Designing a minibinder against an archaeal PadR family regulator

A phenylalanine near the very start of the target chain stands out at this site, in a helical stretch that carries a second aromatic ring about one turn later. The target is a PadR family transcriptional regulator from Archaea, possibly just one domain of it, and the binder is a 65-residue design with four helices. All structures and binding effects here are computed, not measured in a laboratory.

Target sequence: MRGFLSFLILWLLNKKPMNGAELASEIEKRKGFRPNPGTIYPALKELTIKKVIIIKAGNGNRKIYTITPNGKEELEIAKAIFLKTFYDVISK

Starting binder: DNDFDELFELFFRLLRNGRFIRLIAASTVRRSPRTIDRIRNFFSIFAGDEQAERFRRDIRRLRRQ

Backbone model:
Amino acid sequence: MRGFLSFLILWLLNKKPMNGAELASEIEKRKGFRPNPGTIYPALKELTIKKVIIIKAGNGNRKIYTITPNGKEELEIAKAIFLKTFYDVISK
Amino acid sequence: DNDFDELFELFFRLLRNGRFIRLIAASTVRRSPRTIDRIRNFFSIFAGDEQAERFRRDIRRLRRQ
Repeated sequence: MRGFLSFLILWLLNKKPMNGAELASEIEKRKGFRPNPGTIYPALKELTIKKVIIIKAGNGNRKIYTITPNGKEELEIAKAIFLKTFYDVISK
Repeated sequence: DNDFDELFELFFRLLRNGRFIRLIAASTVRRSPRTIDRIRNFFSIFAGDEQAERFRRDIRRLRRQ
């Protein structure tokens, strides 16, 4: 669960910078339910600590999250391993 | 859409499975040190630091064979 949430966050932020509420809305559109603050903000904190996203000063009090070049590389690695995993399953 | 989400959830669950970690280590053991480090970081980000450490141990073990 947390790993897929982290992947979705990176995938969404690769499209454009967002705050936590915008991310929760986009995840809700995809999954049919909105992640609660106790789920999404620990994931955002971990991604920030791992330097795959950064916080930019936004207008007002809202934090704007942005994917880093390291985050883009890790997103590409995630896509590559995912595809290889399921290619091997289908082929064998 | 929902079918892909189910595959993604299965995939991210597999990242914590020791047999799966060993499989990835075996298929990547001959890659460059930089690639190995990137895959270790991938496990750290999407599974956890324990899984990243298991991946590194498996790489070291396979290189000693």

Each variant makes one replacement in the template, meaning the best binder so far.

1. What is the verdict on p.Phe12Trp? Result: Unfavourable, with weaker predicted binding. In the template, Phe12 in the binder's first helix lies against target Gly3, Phe4 and Phe7. With tryptophan, the complex cannot be modelled reliably. The larger indole may not fit a space that suits a single ring.

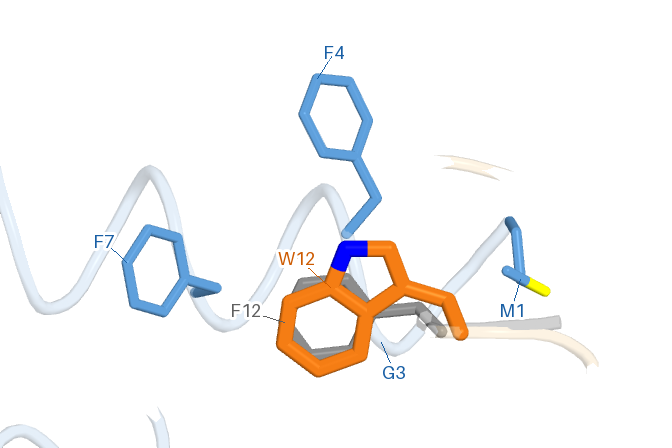
The p.Phe12Trp replacement near target Gly3, Phe4 and Phe7, with the old side chain gray, the new one orange and target residues blue. In every panel, a dashed line is a polar contact in that particular model; some don't hold up in repeat predictions, and the text doesn't count them.

2. If I introduce p.Phe42Ala, does predicted binding go down? Result: Yes, it drops. Binder Phe42, in the third helix, covers target Ile77, Ala78 and Ile81 and makes a backbone hydrogen bond with Glu74. The alanine variant finds no convincing placement, probably because a methyl group covers too little of this nonpolar patch.

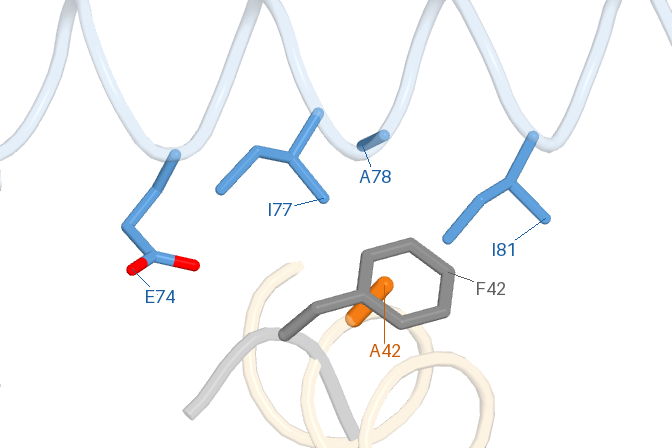
The p.Phe42Ala replacement beside target Glu74, Ile77, Ala78 and Ile81.

3. In which direction does p.Ile24Leu push predicted binding? Result: Downward. Binder Ile24, in the second helix, only grazes target Ile81, yet leucine leaves the docking uncertain. So slight a contact does not explain the loss. Moving the side chain's branch point may disturb the binder's own packing.

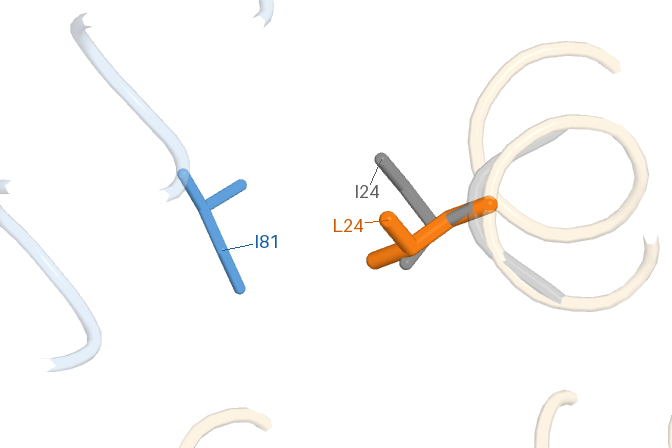
The p.Ile24Leu variant overlaid on the template's pose, near target Ile81.

4. Does the p.Arg60Glu variant retain less predicted affinity than the template? Result: No, it retains about the same. Neither residue makes a lasting contact with the target from this spot in the binder's fourth helix, which probably explains why even a charge reversal is tolerated.

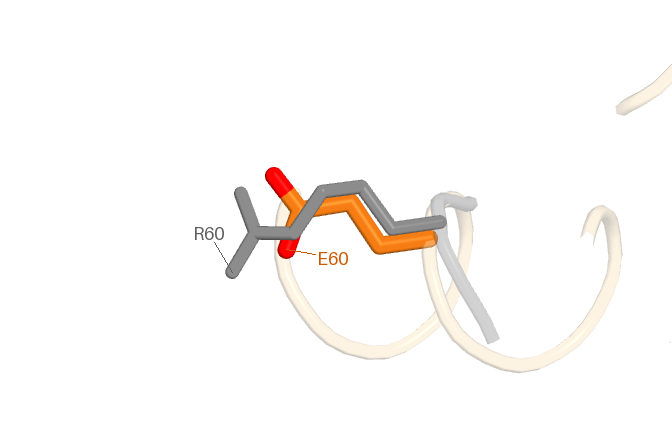
The p.Arg60Glu replacement, with no target residue close enough to draw.

5. How does p.Glu9Gln fare? Result: Very favourably, with much stronger predicted binding. Binder Glu9, in the first helix, rests on target Phe4 and forms a salt bridge with Lys31. Glutamine keeps the Phe4 contact but gives up the bridge. Binder Asp5 switches from target Arg30 to Lys31, and binder Arg34 gains a bridge to target Glu73. Removing a competing acid may let Asp5 pair more productively. This variant becomes the template.

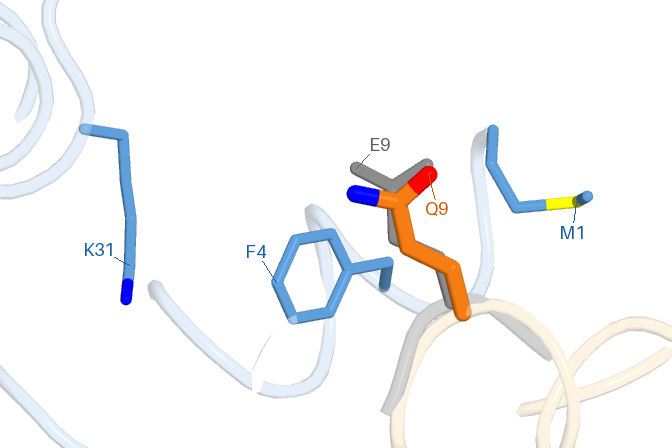
The p.Glu9Gln replacement near target Phe4 and Lys31.

6. Does predicted binding go down if I introduce p.Leu7Ala? Result: Yes, it falls. Leu7, in the binder's first helix, touches target Phe82 and Phe86, whereas alanine reaches only Phe82. Binder Leu10 and Phe11 also lose Phe86, and binder Arg38 loses its bridge to target Glu74. Leucine's bulk appears to hold a whole hydrophobic cluster together.

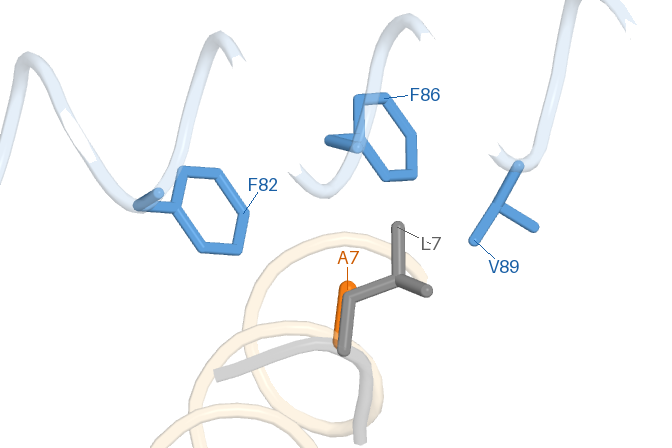
The p.Leu7Ala replacement near target Phe82, Phe86 and Val89.

7. Which way does p.Arg38Lys move predicted binding? Result: Upward. Arg38, in the binder's third helix, lies against target Glu73 and Ile77, forms salt bridges with Glu73 and Glu74, and hydrogen bonds to Asn70. Lysine keeps the packing and the Glu73 bridge but lacks the Glu74 and Asn70 links in this model. The contacts do not account for the gain, although both side chains offer a positive charge to an acidic patch. Lys38 joins the template.

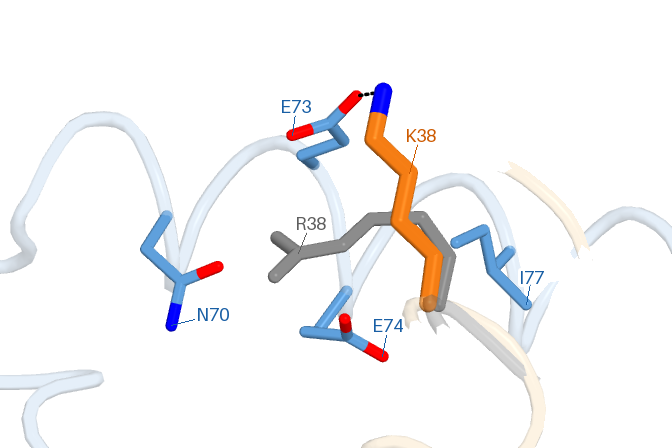
The p.Arg38Lys replacement among target Asn70, Glu73, Glu74 and Ile77.

8. Is the p.Thr28Val variant expected to have less affinity than the template? Result: No, predicted affinity is about equal. Valine exchanges a hydroxyl for a methyl group while keeping much the same shape, and neither residue engages the target steadily from the binder's second helix. The template keeps threonine.

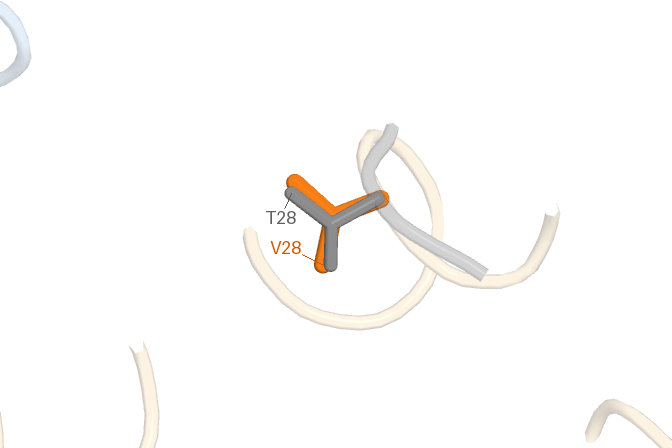
The p.Thr28Val replacement, with no target residue within drawing range.

9. What is the verdict on p.Ile39Val? Result: Neutral. Predicted binding is essentially unchanged. Ile39, in the binder's third helix, has no persistent target partner, and valine merely brushes target Ile81. That touch seems too slight to matter, and isoleucine stays.

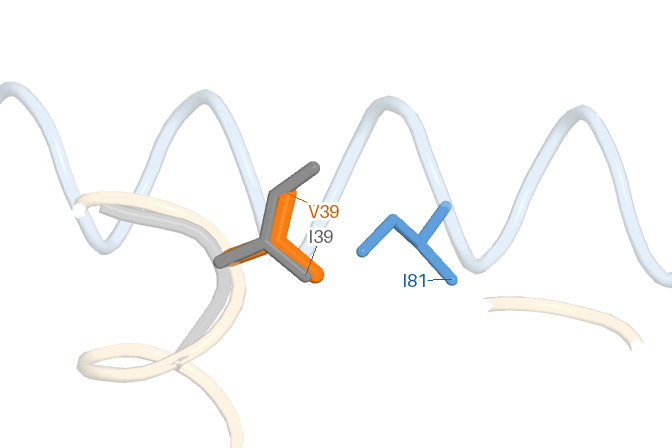
The p.Ile39Val replacement near target Ile81.

10. So if I introduce p.Phe20Tyr, does predicted binding go down? Result: Yes, it drops. Binder Phe20, in the second helix, sits against target Thr85. Tyrosine keeps that contact and adds a hydrogen bond to the same residue. A hydroxyl must shed water to enter an interface, and the new bond may not repay that cost.

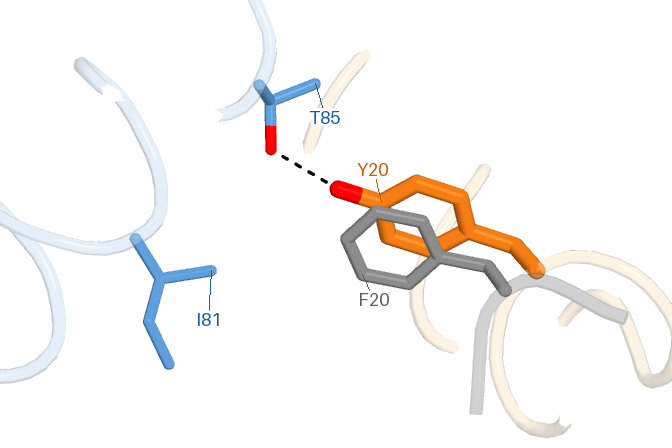
The p.Phe20Tyr replacement beside target Ile81 and Thr85.

11. In which direction does p.Phe20Lys push predicted binding? Result: Sharply downward. The binder's ring on target Thr85 gives way to a flexible, charged chain, and no dependable complex emerges. Together with the tyrosine result, this suggests a preference for a nonpolar side chain here.

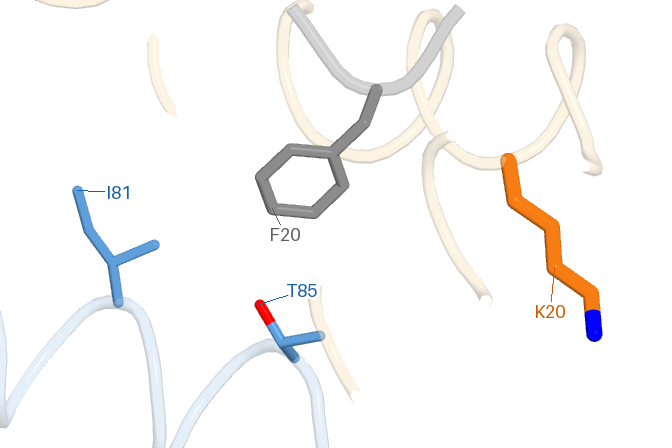
The p.Phe20Lys variant overlaid on the template's pose, near target Ile81 and Thr85.

12. Does the p.Arg63Lys variant retain less predicted affinity than the template? Result: No, it retains roughly as much. The replacement preserves the charge near the end of the binder's fourth helix, where neither side chain holds on to the target. The template is unchanged.

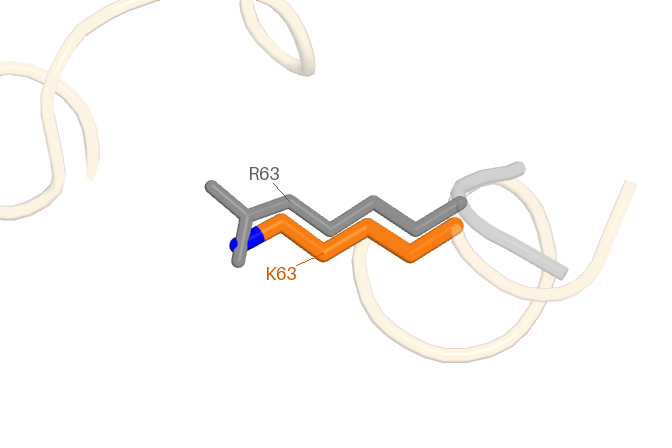
The p.Arg63Lys replacement, with no target residue near enough to show.

13. How does p.Ser27Asp fare? Result: Favourably, as predicted binding improves. Ser27, in the binder's second helix, only just reaches target Lys84. Aspartate turns that glancing encounter into a salt bridge, a likely source of the gain. Asp27 is carried forward alongside Gln9 and Lys38.

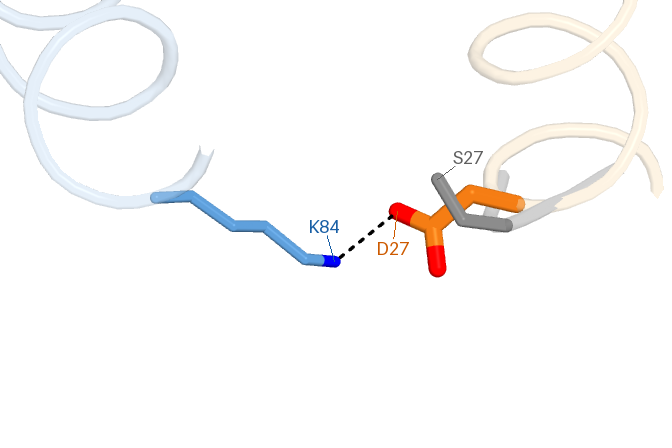
The p.Ser27Asp replacement beside target Lys84.

14. If I introduce p.Gln9Glu, restoring the starting residue, does predicted binding go down? Result: Yes, it drops steeply. Binder Glu9 still rests on target Phe4 and regains its bridge to Lys31, but binder Asp5 loses its hold on that lysine. This mirrors variant 5 and supports the inference that it matters which acid pairs with Lys31. Gln9 stays.

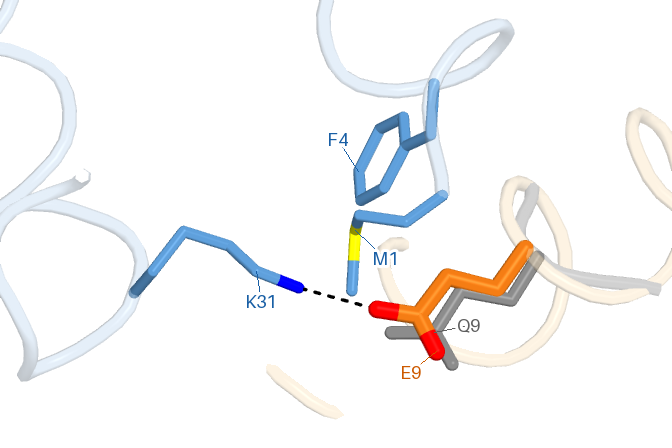
The p.Gln9Glu replacement near target Phe4 and Lys31.

15. Which way does p.Phe12Gln move predicted binding? Result: Far downward. Glutamine still touches target Gly3 and hydrogen bonds to the backbone of target Phe4, but loses the ring's packing against target Phe4 and Phe7. The interface shifts: the binder's own Phe4 meets target Phe7 and Phe82, and binder Asp5 replaces Gln9 against target Phe4. Binder Phe20 also leaves target Thr85. Given the tryptophan result, position 12 seems to need both nonpolar character and a close fit.

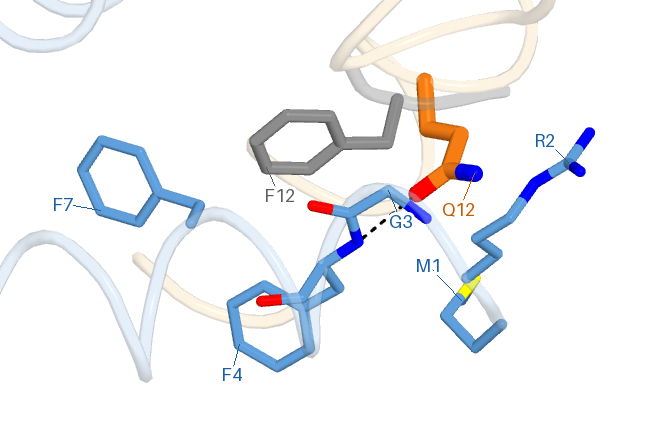
The p.Phe12Gln replacement near target Gly3, Phe4 and Phe7.

16. Is the p.Phe42Val variant expected to have less affinity than the template? Result: No, predicted affinity is about the same. Valine loses target Ile81 but keeps Ile77, Ala78 and the backbone hydrogen bond with Glu74, while binder Asn41 gains packing and a hydrogen bond with that glutamate. A branched side chain apparently suffices where alanine, on an earlier template, does not. With no gain, Phe42 remains.

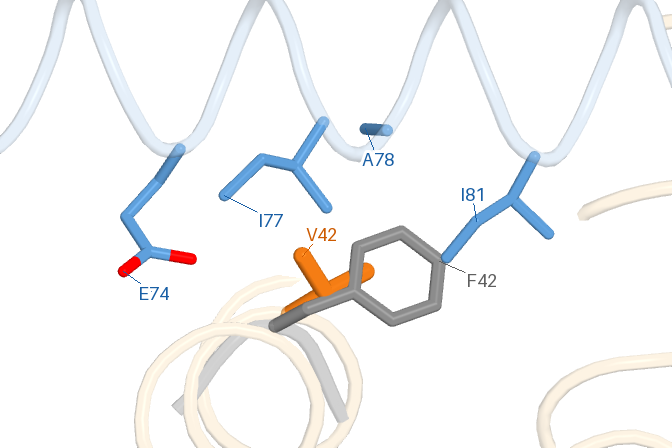
The p.Phe42Val replacement beside target Glu74, Ile77, Ala78 and Ile81.

17. What is the verdict on p.Phe20Ser? Result: Very unfavourable, with much weaker predicted binding. Small, polar serine replaces the binder's ring on target Thr85, and the model no longer places the binder with confidence. Phenylalanine may also support the binder's own fold, since its contact with the target is modest for so large an effect.

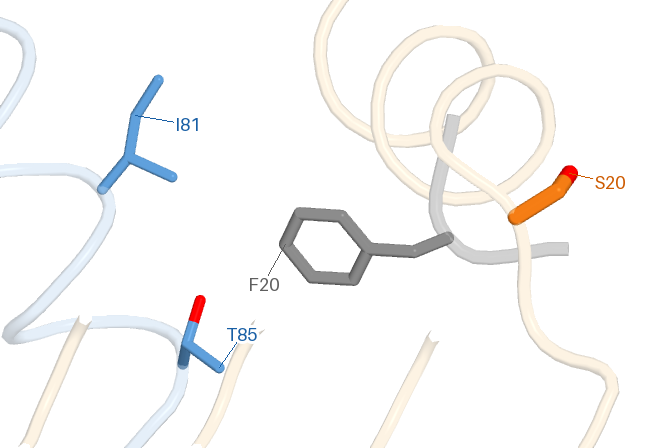
The p.Phe20Ser variant overlaid on the template's pose, near target Ile81 and Thr85.

18. Does predicted binding go down if I introduce p.Ile24Val? Result: No, it holds steady. The binder's faint contact with target Ile81 disappears at no evident cost. Valine, like isoleucine and unlike leucine, branches next to the backbone, so shape may matter more here than reach. The template keeps Ile24.

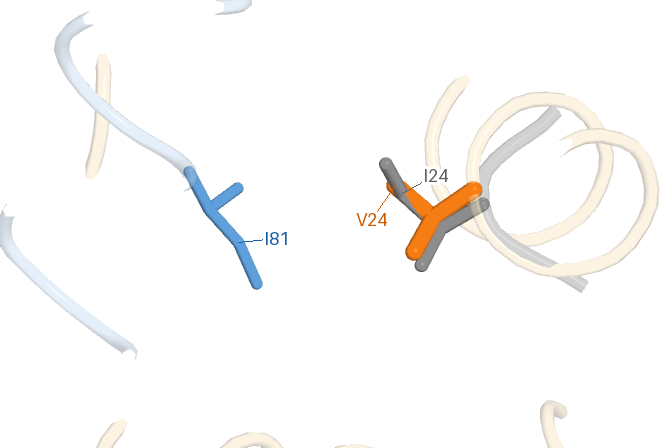
The p.Ile24Val replacement near target Ile81.

19. In which direction does p.Phe8Leu push predicted binding? Result: Nowhere; it stays about level. From the binder's first helix, leucine meets the same target residues as phenylalanine: Phe4, Phe7 and Phe82. The binder's own Phe4 also picks up target Phe82. Hydrophobic bulk seems sufficient here without a ring, but Phe8 is retained.

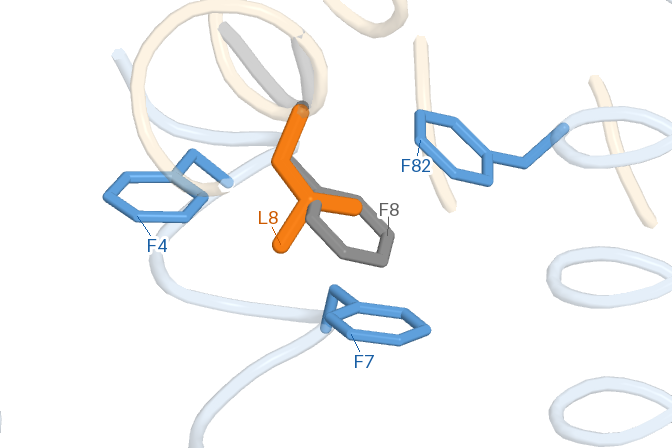
The p.Phe8Leu replacement among target Phe4, Phe7 and Phe82.

The best design carries p.Glu9Gln, p.Ser27Asp and p.Arg38Lys, and is predicted to bind far better than the starting binder. Its interface is modelled with confidence, and in this model binder Lys38 also hydrogen bonds to target Asn70.

Final binder: DNDFDELFQLFFRLLRNGRFIRLIAADTVRRSPRTIDKIRNFFSIFAGDEQAERFRRDIRRLRRQ

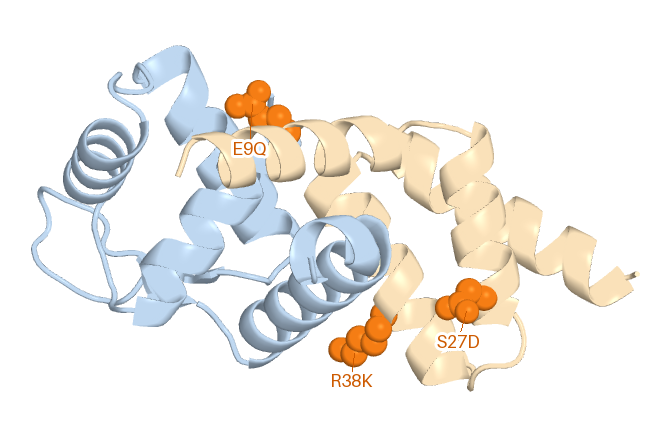
The final complex, with the target pale blue, the binder pale orange and side chains that differ from the start shown as orange spheres.

The predictions favour a broad hydrophobic centre. Binder positions 7, 8, 10, 11 and 12 cover the target's Phe4, Phe7, Phe82 and Phe86, with leucine preferred to alanine at 7, phenylalanine or leucine at 8, and phenylalanine at 12. Position 20 does best with phenylalanine against target Thr85, while 42 takes phenylalanine or valine over target Ile77 and Ala78. Binder Ile45 and Phe46 extend the packing, and Ser44 and Asp49 engage target Lys50, though none of these is varied.

Around that centre, the predictions favour carefully placed charges on the binder: Asp5 facing target Lys31 with neutral glutamine at 9, Asp27 facing target Lys84, and Arg34 and Lys38 facing target Glu73. Binder positions 28, 39, 60 and 63 tolerate the replacements tried. The choices to avoid are glutamate at 9, tryptophan or glutamine at 12, polar or charged groups at 20, leucine at 24, and alanine at 7 or 42. An added hydrogen bond or salt bridge does not by itself ensure better predicted binding, especially when it displaces existing contacts.